Scientist: The target is bacterial 1-deoxy-D-xylulose-5-phosphate synthase, or possibly one domain of it.

Target sequence: MPSKSSTQSRIIWIECKGDDGIVGPARIGRVTFSKSGKSLYYRGDRFVTLAGQGFKSNYMRVGTHEHYWISRCRKDGRDALYNTDIVIDDEVQEEYWTEIRKKAENVNISCFQATGKTTR

Starting minibinder: GPPSLSELVAELIEEFRAFFASGASYRDIMRVFNQINEVLLMLGDSDDDDEDDEAFDELQLELYDKYDR

Colleague: Every structure and binding effect here is computed rather than measured.

Scientist: The first round swaps the binder's L to I at position 41, D to E at 53 and F to K at 56. What happens?

Colleague: The set is predicted to destabilize the complex greatly. On the binder's second helix, I41 loses leucine's packing against target I12 and R72. On its third, E53 gives up a salt bridge to target R74, and K56 only grazes target W69, where phenylalanine packed.

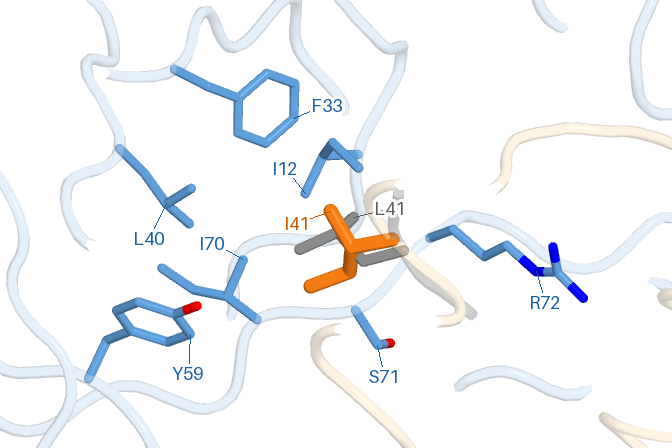
L to I at 41 near target I12, F33 and R72, with old side chains gray, new ones orange and target residues blue. These views use one predicted model apiece and draw its polar contacts as dashes; some don't hold up in repeat predictions, and the text doesn't count them.

Scientist: What about Y to N at position 26, R to S at 27 and R to L at 69?

Colleague: That ranks lower. The binder's terminal L69 reaches target F55 and K56, but S27 leaves target Q53, and binder D68 loses its salt bridge to K56.

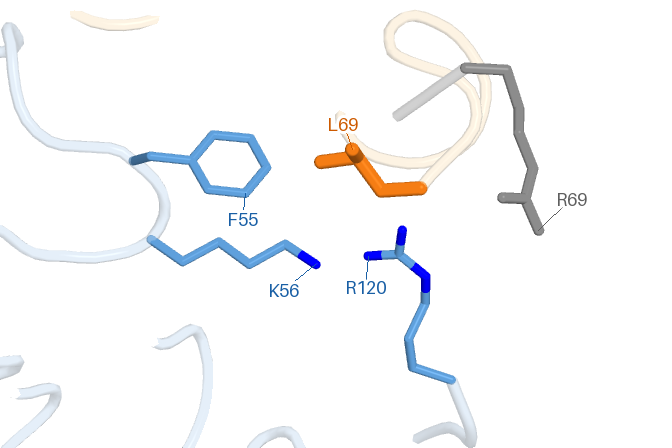
R to L at 69 near target F55 and K56, with the old binder laid onto the new pose.

Scientist: And R to I at position 27, D to N at 57 and L to P at 61?

Colleague: They are expected to hurt badly. N57 trades salt bridges with target R74 and K117 for packing and a hydrogen bond. P61 scarcely reaches target T118, where leucine packed, and proline may distort the third helix.

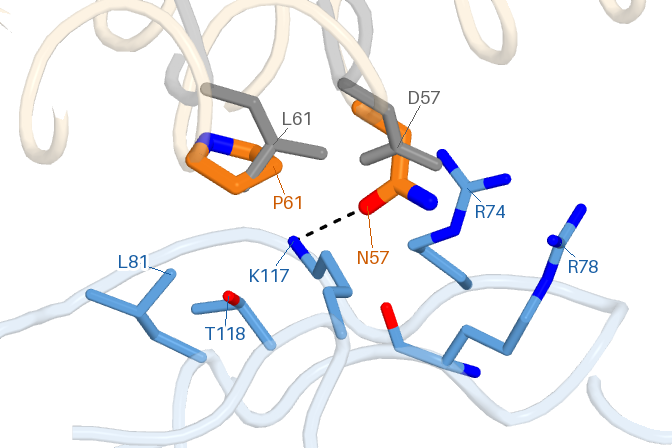
D to N at 57 and L to P at 61 near target R74, K117 and T118.

Scientist: Next come N to D at position 34, L to H at 41 and Y to F at 64.

Colleague: The calculation strongly disfavors them. F64 keeps tyrosine's contacts and D34 gains a hydrogen bond, but H41 loses target I12 and R72. A polar ring may suit that largely hydrophobic patch poorly.

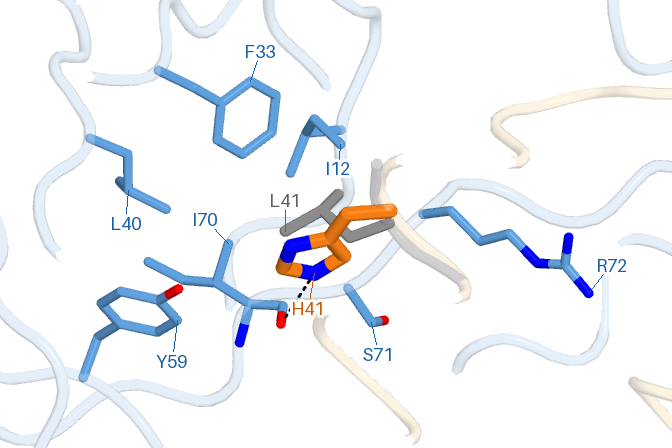
L to H at 41 near target I12, F33 and I70.

Scientist: How do N to S at position 37, D to E at 49 and Q to H at 60 fare?

Colleague: They rank lower. S37 bonds to target N58 but loses asparagine's hydrogen bond to the backbone of target I70. E49 drops salt bridges with target R72 and K75, and H60 the hydrogen bond to target K117.

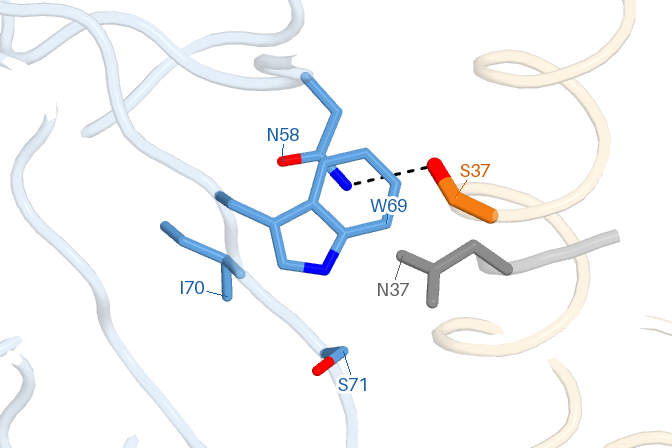
N to S at 37 near target N58, W69 and I70.

Scientist: Take R to E at position 27, M to Q at 42, D to Q at 49 and R to F at 69.

Colleague: The ranking is about level. Q42 keeps the hydrogen bond to target R10, which uses the binder's backbone. Q49 still lies against target R72 and K75 without salt bridges, so that charge seems dispensable.

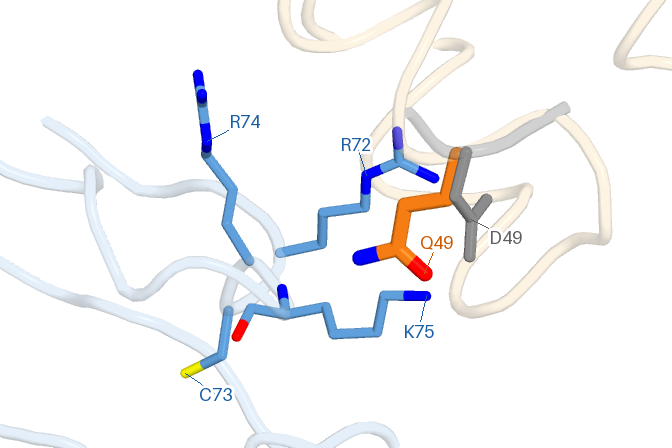
D to Q at 49 near target R72 and K75.

Scientist: What of E to K at position 38, D to N at 53 and D to I at 57?

Colleague: They are expected to hurt. The binder adopts a different pose, with N53 and I57 against target K35. Losing both aspartates, which paired with target R72, R74 and K117, may unmoor the third helix.

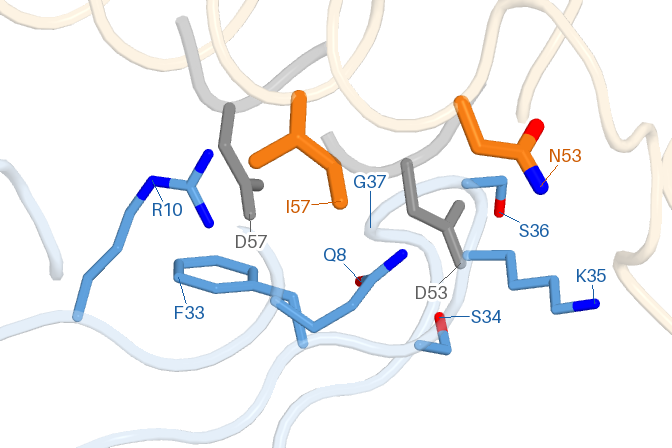
D to I at 57 and D to N at 53 near target F33 and K35, with the old binder laid onto the new pose.

Scientist: Now L to H at position 41, D to V at 53 and F to L at 56?

Colleague: That ranks far lower, with no reliable placement of the binder. The original residues touched target I12, R74 and W69 respectively, but I can't say which loss matters most.

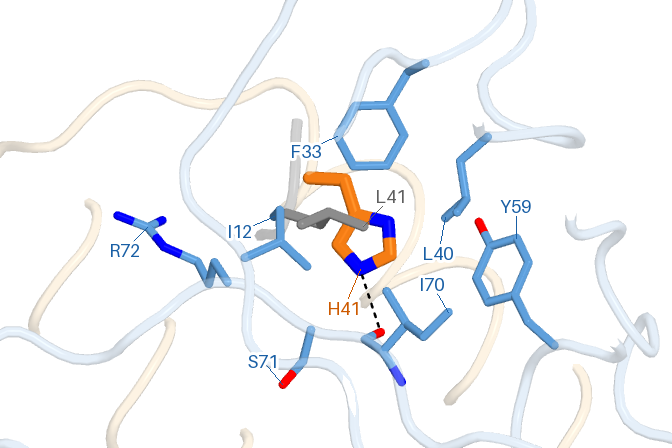
L to H at 41 near target I12, F33 and R72.

Scientist: And R to E at position 27, M to I at 30 and L to M at 41?

Colleague: These are predicted to stabilize the complex, and the design becomes the parent. M41 keeps leucine's partners and adds target Y59 and I70, perhaps because its flexible, unbranched chain fits the patch more fully. I30 still meets target G52, while E27 only brushes target Q53. No swap is tested alone, so the credit is shared.

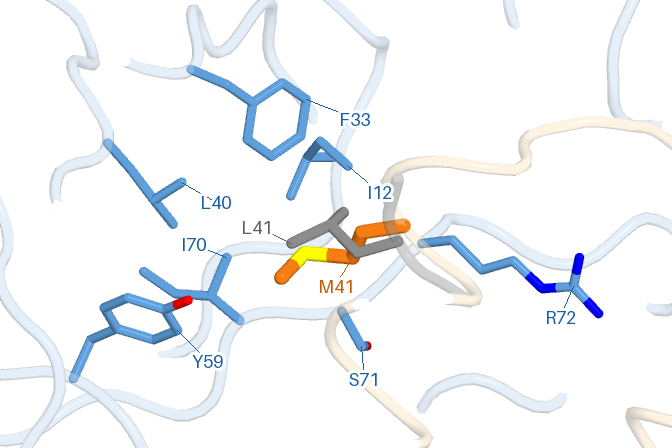
L to M at 41 near target I12, F33, Y59 and I70.

Scientist: On that parent, consider E to Q at position 38, D to R at 53, Q to E at 60 and D to E at 68.

Colleague: They are strongly disfavored by the calculation. E60 and E68 add salt bridges, but R53 puts a positive charge beside target R72, where aspartate paired. Repulsion may outweigh the gains, and binder F56 also leaves target W69.

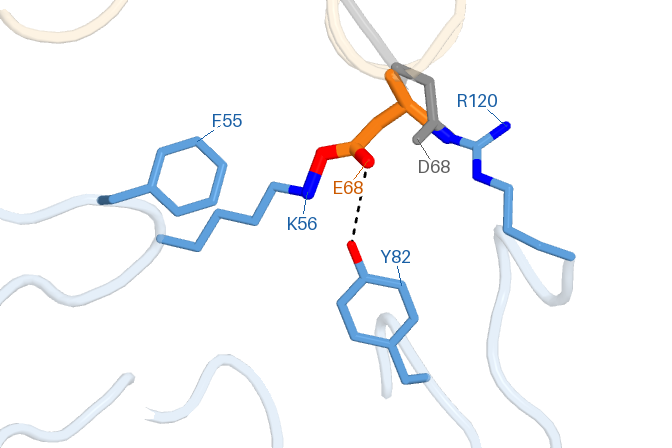
D to E at 68 near target K56 and R120, with the old binder laid onto the new pose.

Scientist: What about D to Y at position 45, D to E at 49 and E to V at 54?

Colleague: The prediction hardly moves. Y45, in the binder's loop, gains packing against target K75, E49 loses the salt bridge to target R72, and position 54 stays clear of the target.

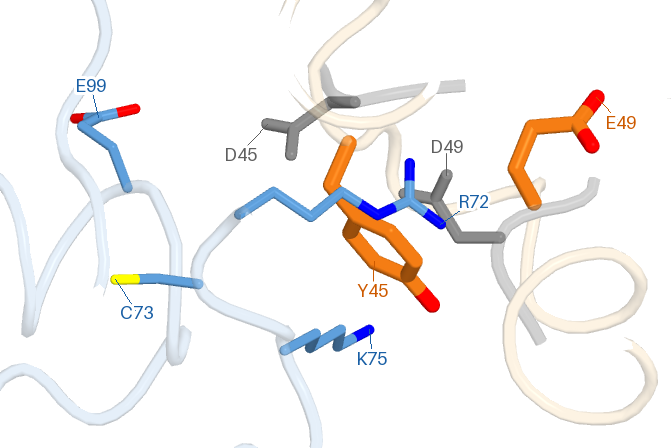
D to Y at 45 and D to E at 49 near target R72 and K75.

Scientist: Then F to Q at position 33, M to A at 42 and D to E at 57?

Colleague: Those rank about the same as the parent. Q33 still rests on target W69, and A42 retains the backbone bond to target R10. E57 loses the salt bridge to target K117 but keeps those to R74 and R78, so either acid seems to serve.

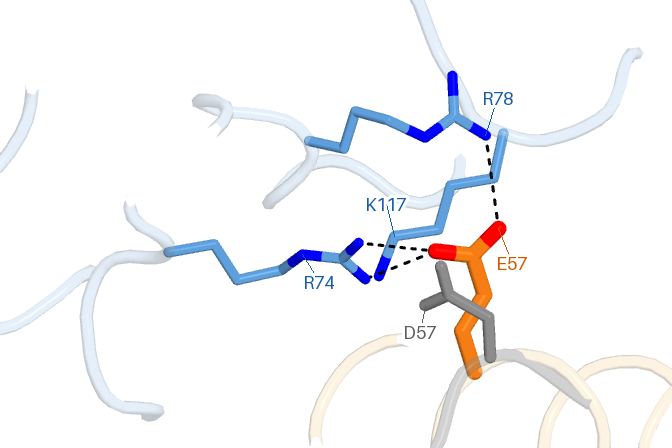
D to E at 57 near target R74, R78 and K117.

Scientist: How about N to E at position 34, N to H at 37, D to S at 53 and D to F at 57?

Colleague: They are expected to hurt severely, and the pose is uncertain. They remove the asparagine that bonds to target I70 and both acids facing target R74, any of which could matter.

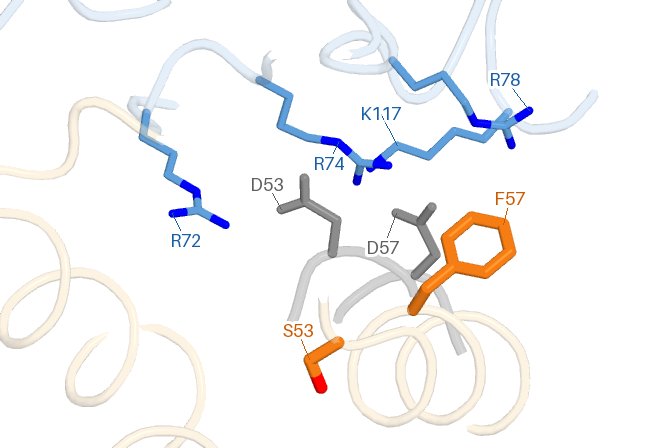
D to F at 57 and D to S at 53 near target R72, R74 and K117, with the variant laid onto the earlier pose.

Scientist: Next are N to I at position 37, L to E at 61, Y to F at 64 and D to E at 68.

Colleague: The design ranks much lower. I37's side chain cannot hydrogen-bond to target I70, and E61 exchanges packing on target T118 for a salt bridge to target R78. F64 and E68 keep the old contacts, so I suspect the other two.

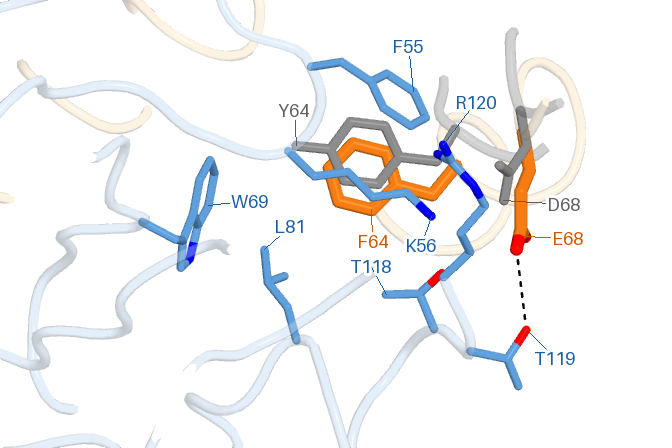
D to E at 68 and Y to F at 64 near target K56 and L81.

Scientist: And N to R at position 34, E to Y at 38, M to D at 42 and G to D at 44?

Colleague: The calculation disfavors them heavily and finds no convincing pose. Only M42 had firm contacts, with target R10 and F33. Larger residues at 34 and 38 might crowd the interface, but the contacts don't settle it.

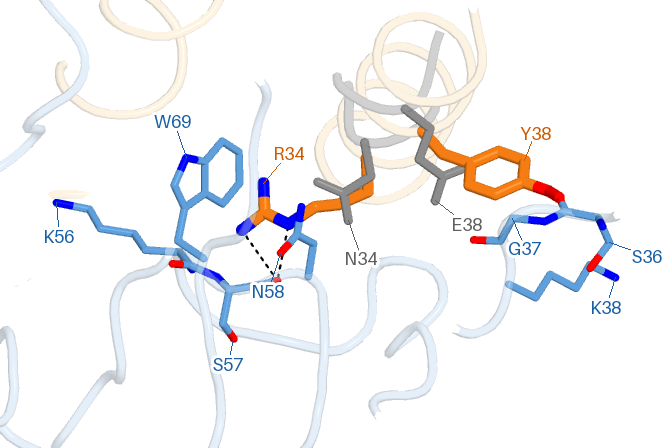
N to R at 34 and E to Y at 38 near target G37, N58 and W69.

Scientist: What do G to K at position 44, D to R at 57 and Q to L at 60 do?

Colleague: They are predicted to destabilize the complex sharply, leaving its arrangement in doubt. In the parent's pose, K44 and R57 would face target arginines, inviting repulsion, and L60 could not keep glutamine's hydrogen bond to target K117.

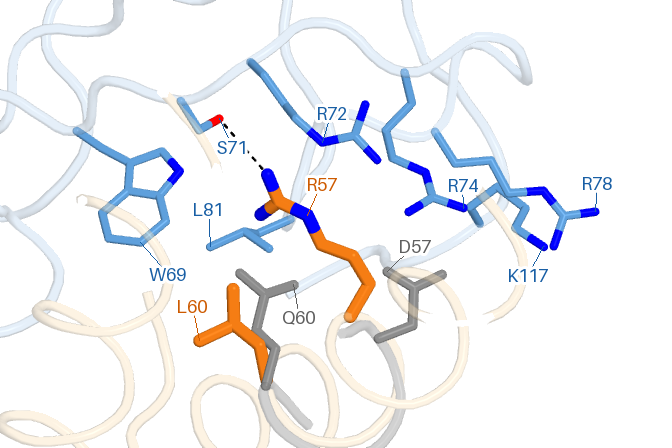
D to R at 57 and Q to L at 60 near target R74, R78 and K117.

Scientist: Consider G to I at position 44, D to E at 49, D to N at 53 and Y to V at 64.

Colleague: These are expected to help, giving a new parent. I44 packs against target R10, which glycine only skimmed, and E49 bonds to the backbone of target K75. N53 hydrogen-bonds to target R72 and R74, possibly easing aspartate's repulsion from target D76. Unlike the earlier N53 design, this one retains D57. V64 keeps target L81 but loses K56, while binder I30 and F33 gain target F55. Any of these could contribute.

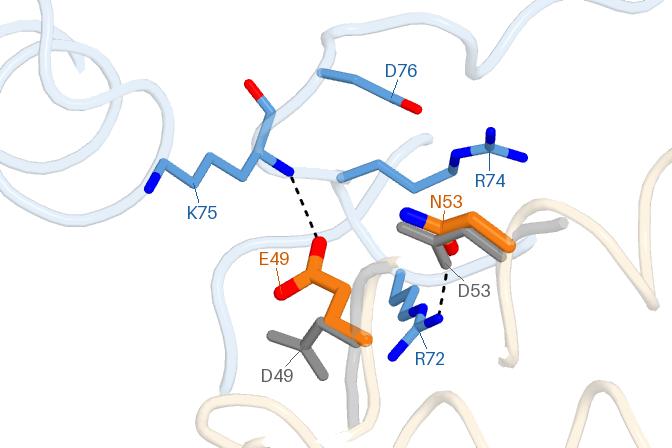
D to N at 53 and D to E at 49 near target R72, R74, K75 and D76.

Scientist: From there, F to M at position 33, L to I at 40 and D to S at 57?

Colleague: That ranks far lower, without a trustworthy pose. The parent's F33 packs against target F55 and W69, and its L40 against target R72. S57 cannot make aspartate's salt bridges, and every design lacking an acid there loses ground, though always alongside other swaps.

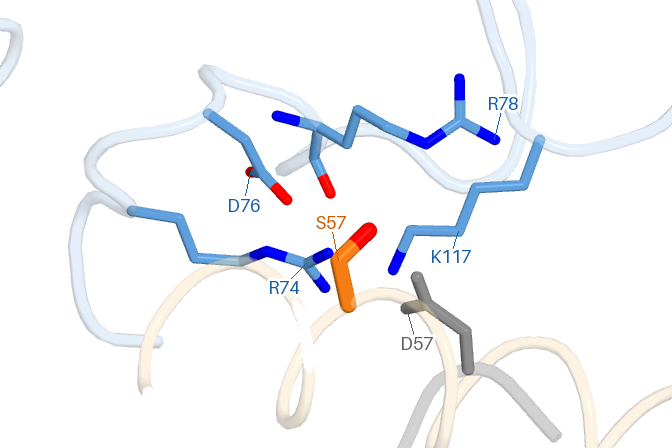
D to S at 57 near target R74 and K117, with the variant laid onto the earlier pose.

Scientist: Which design is best overall?

Colleague: The current parent, which carries E27, I30, M41, I44, E49, N53 and V64. It ranks far above the start, and its predicted interface is confident.

Its sequence: GPPSLSELVAELIEEFRAFFASGASYEDIIRVFNQINEVLMMLIDSDDEDEDNEAFDELQLELVDKYDR

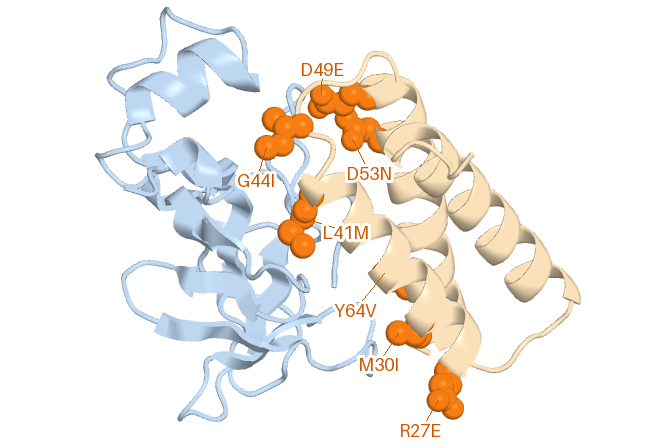
The final complex, with the target pale blue, the binder pale orange and changed side chains as orange spheres.

Scientist: So what does this target want from a binder?

Colleague: Bearing in mind that the swaps come in groups, the predictions favor a flexible hydrophobic residue at binder position 41, against target I12, F33 and I70, and asparagine at 37, bonding to I70's backbone. They favor an acid at 57 for target R74 and K117, with asparagine or aspartate at 53 and glutamine at 60. Hydrophobic side chains at binder 30, 44, 61 and 64 suit target F55, R10, T118 and L81 respectively, while binder 27 and 49 seem tolerant. The calculation disfavors designs with histidine or isoleucine at 41, proline in the third helix, or positive charges at 44, 53 or 57, facing the target's arginines.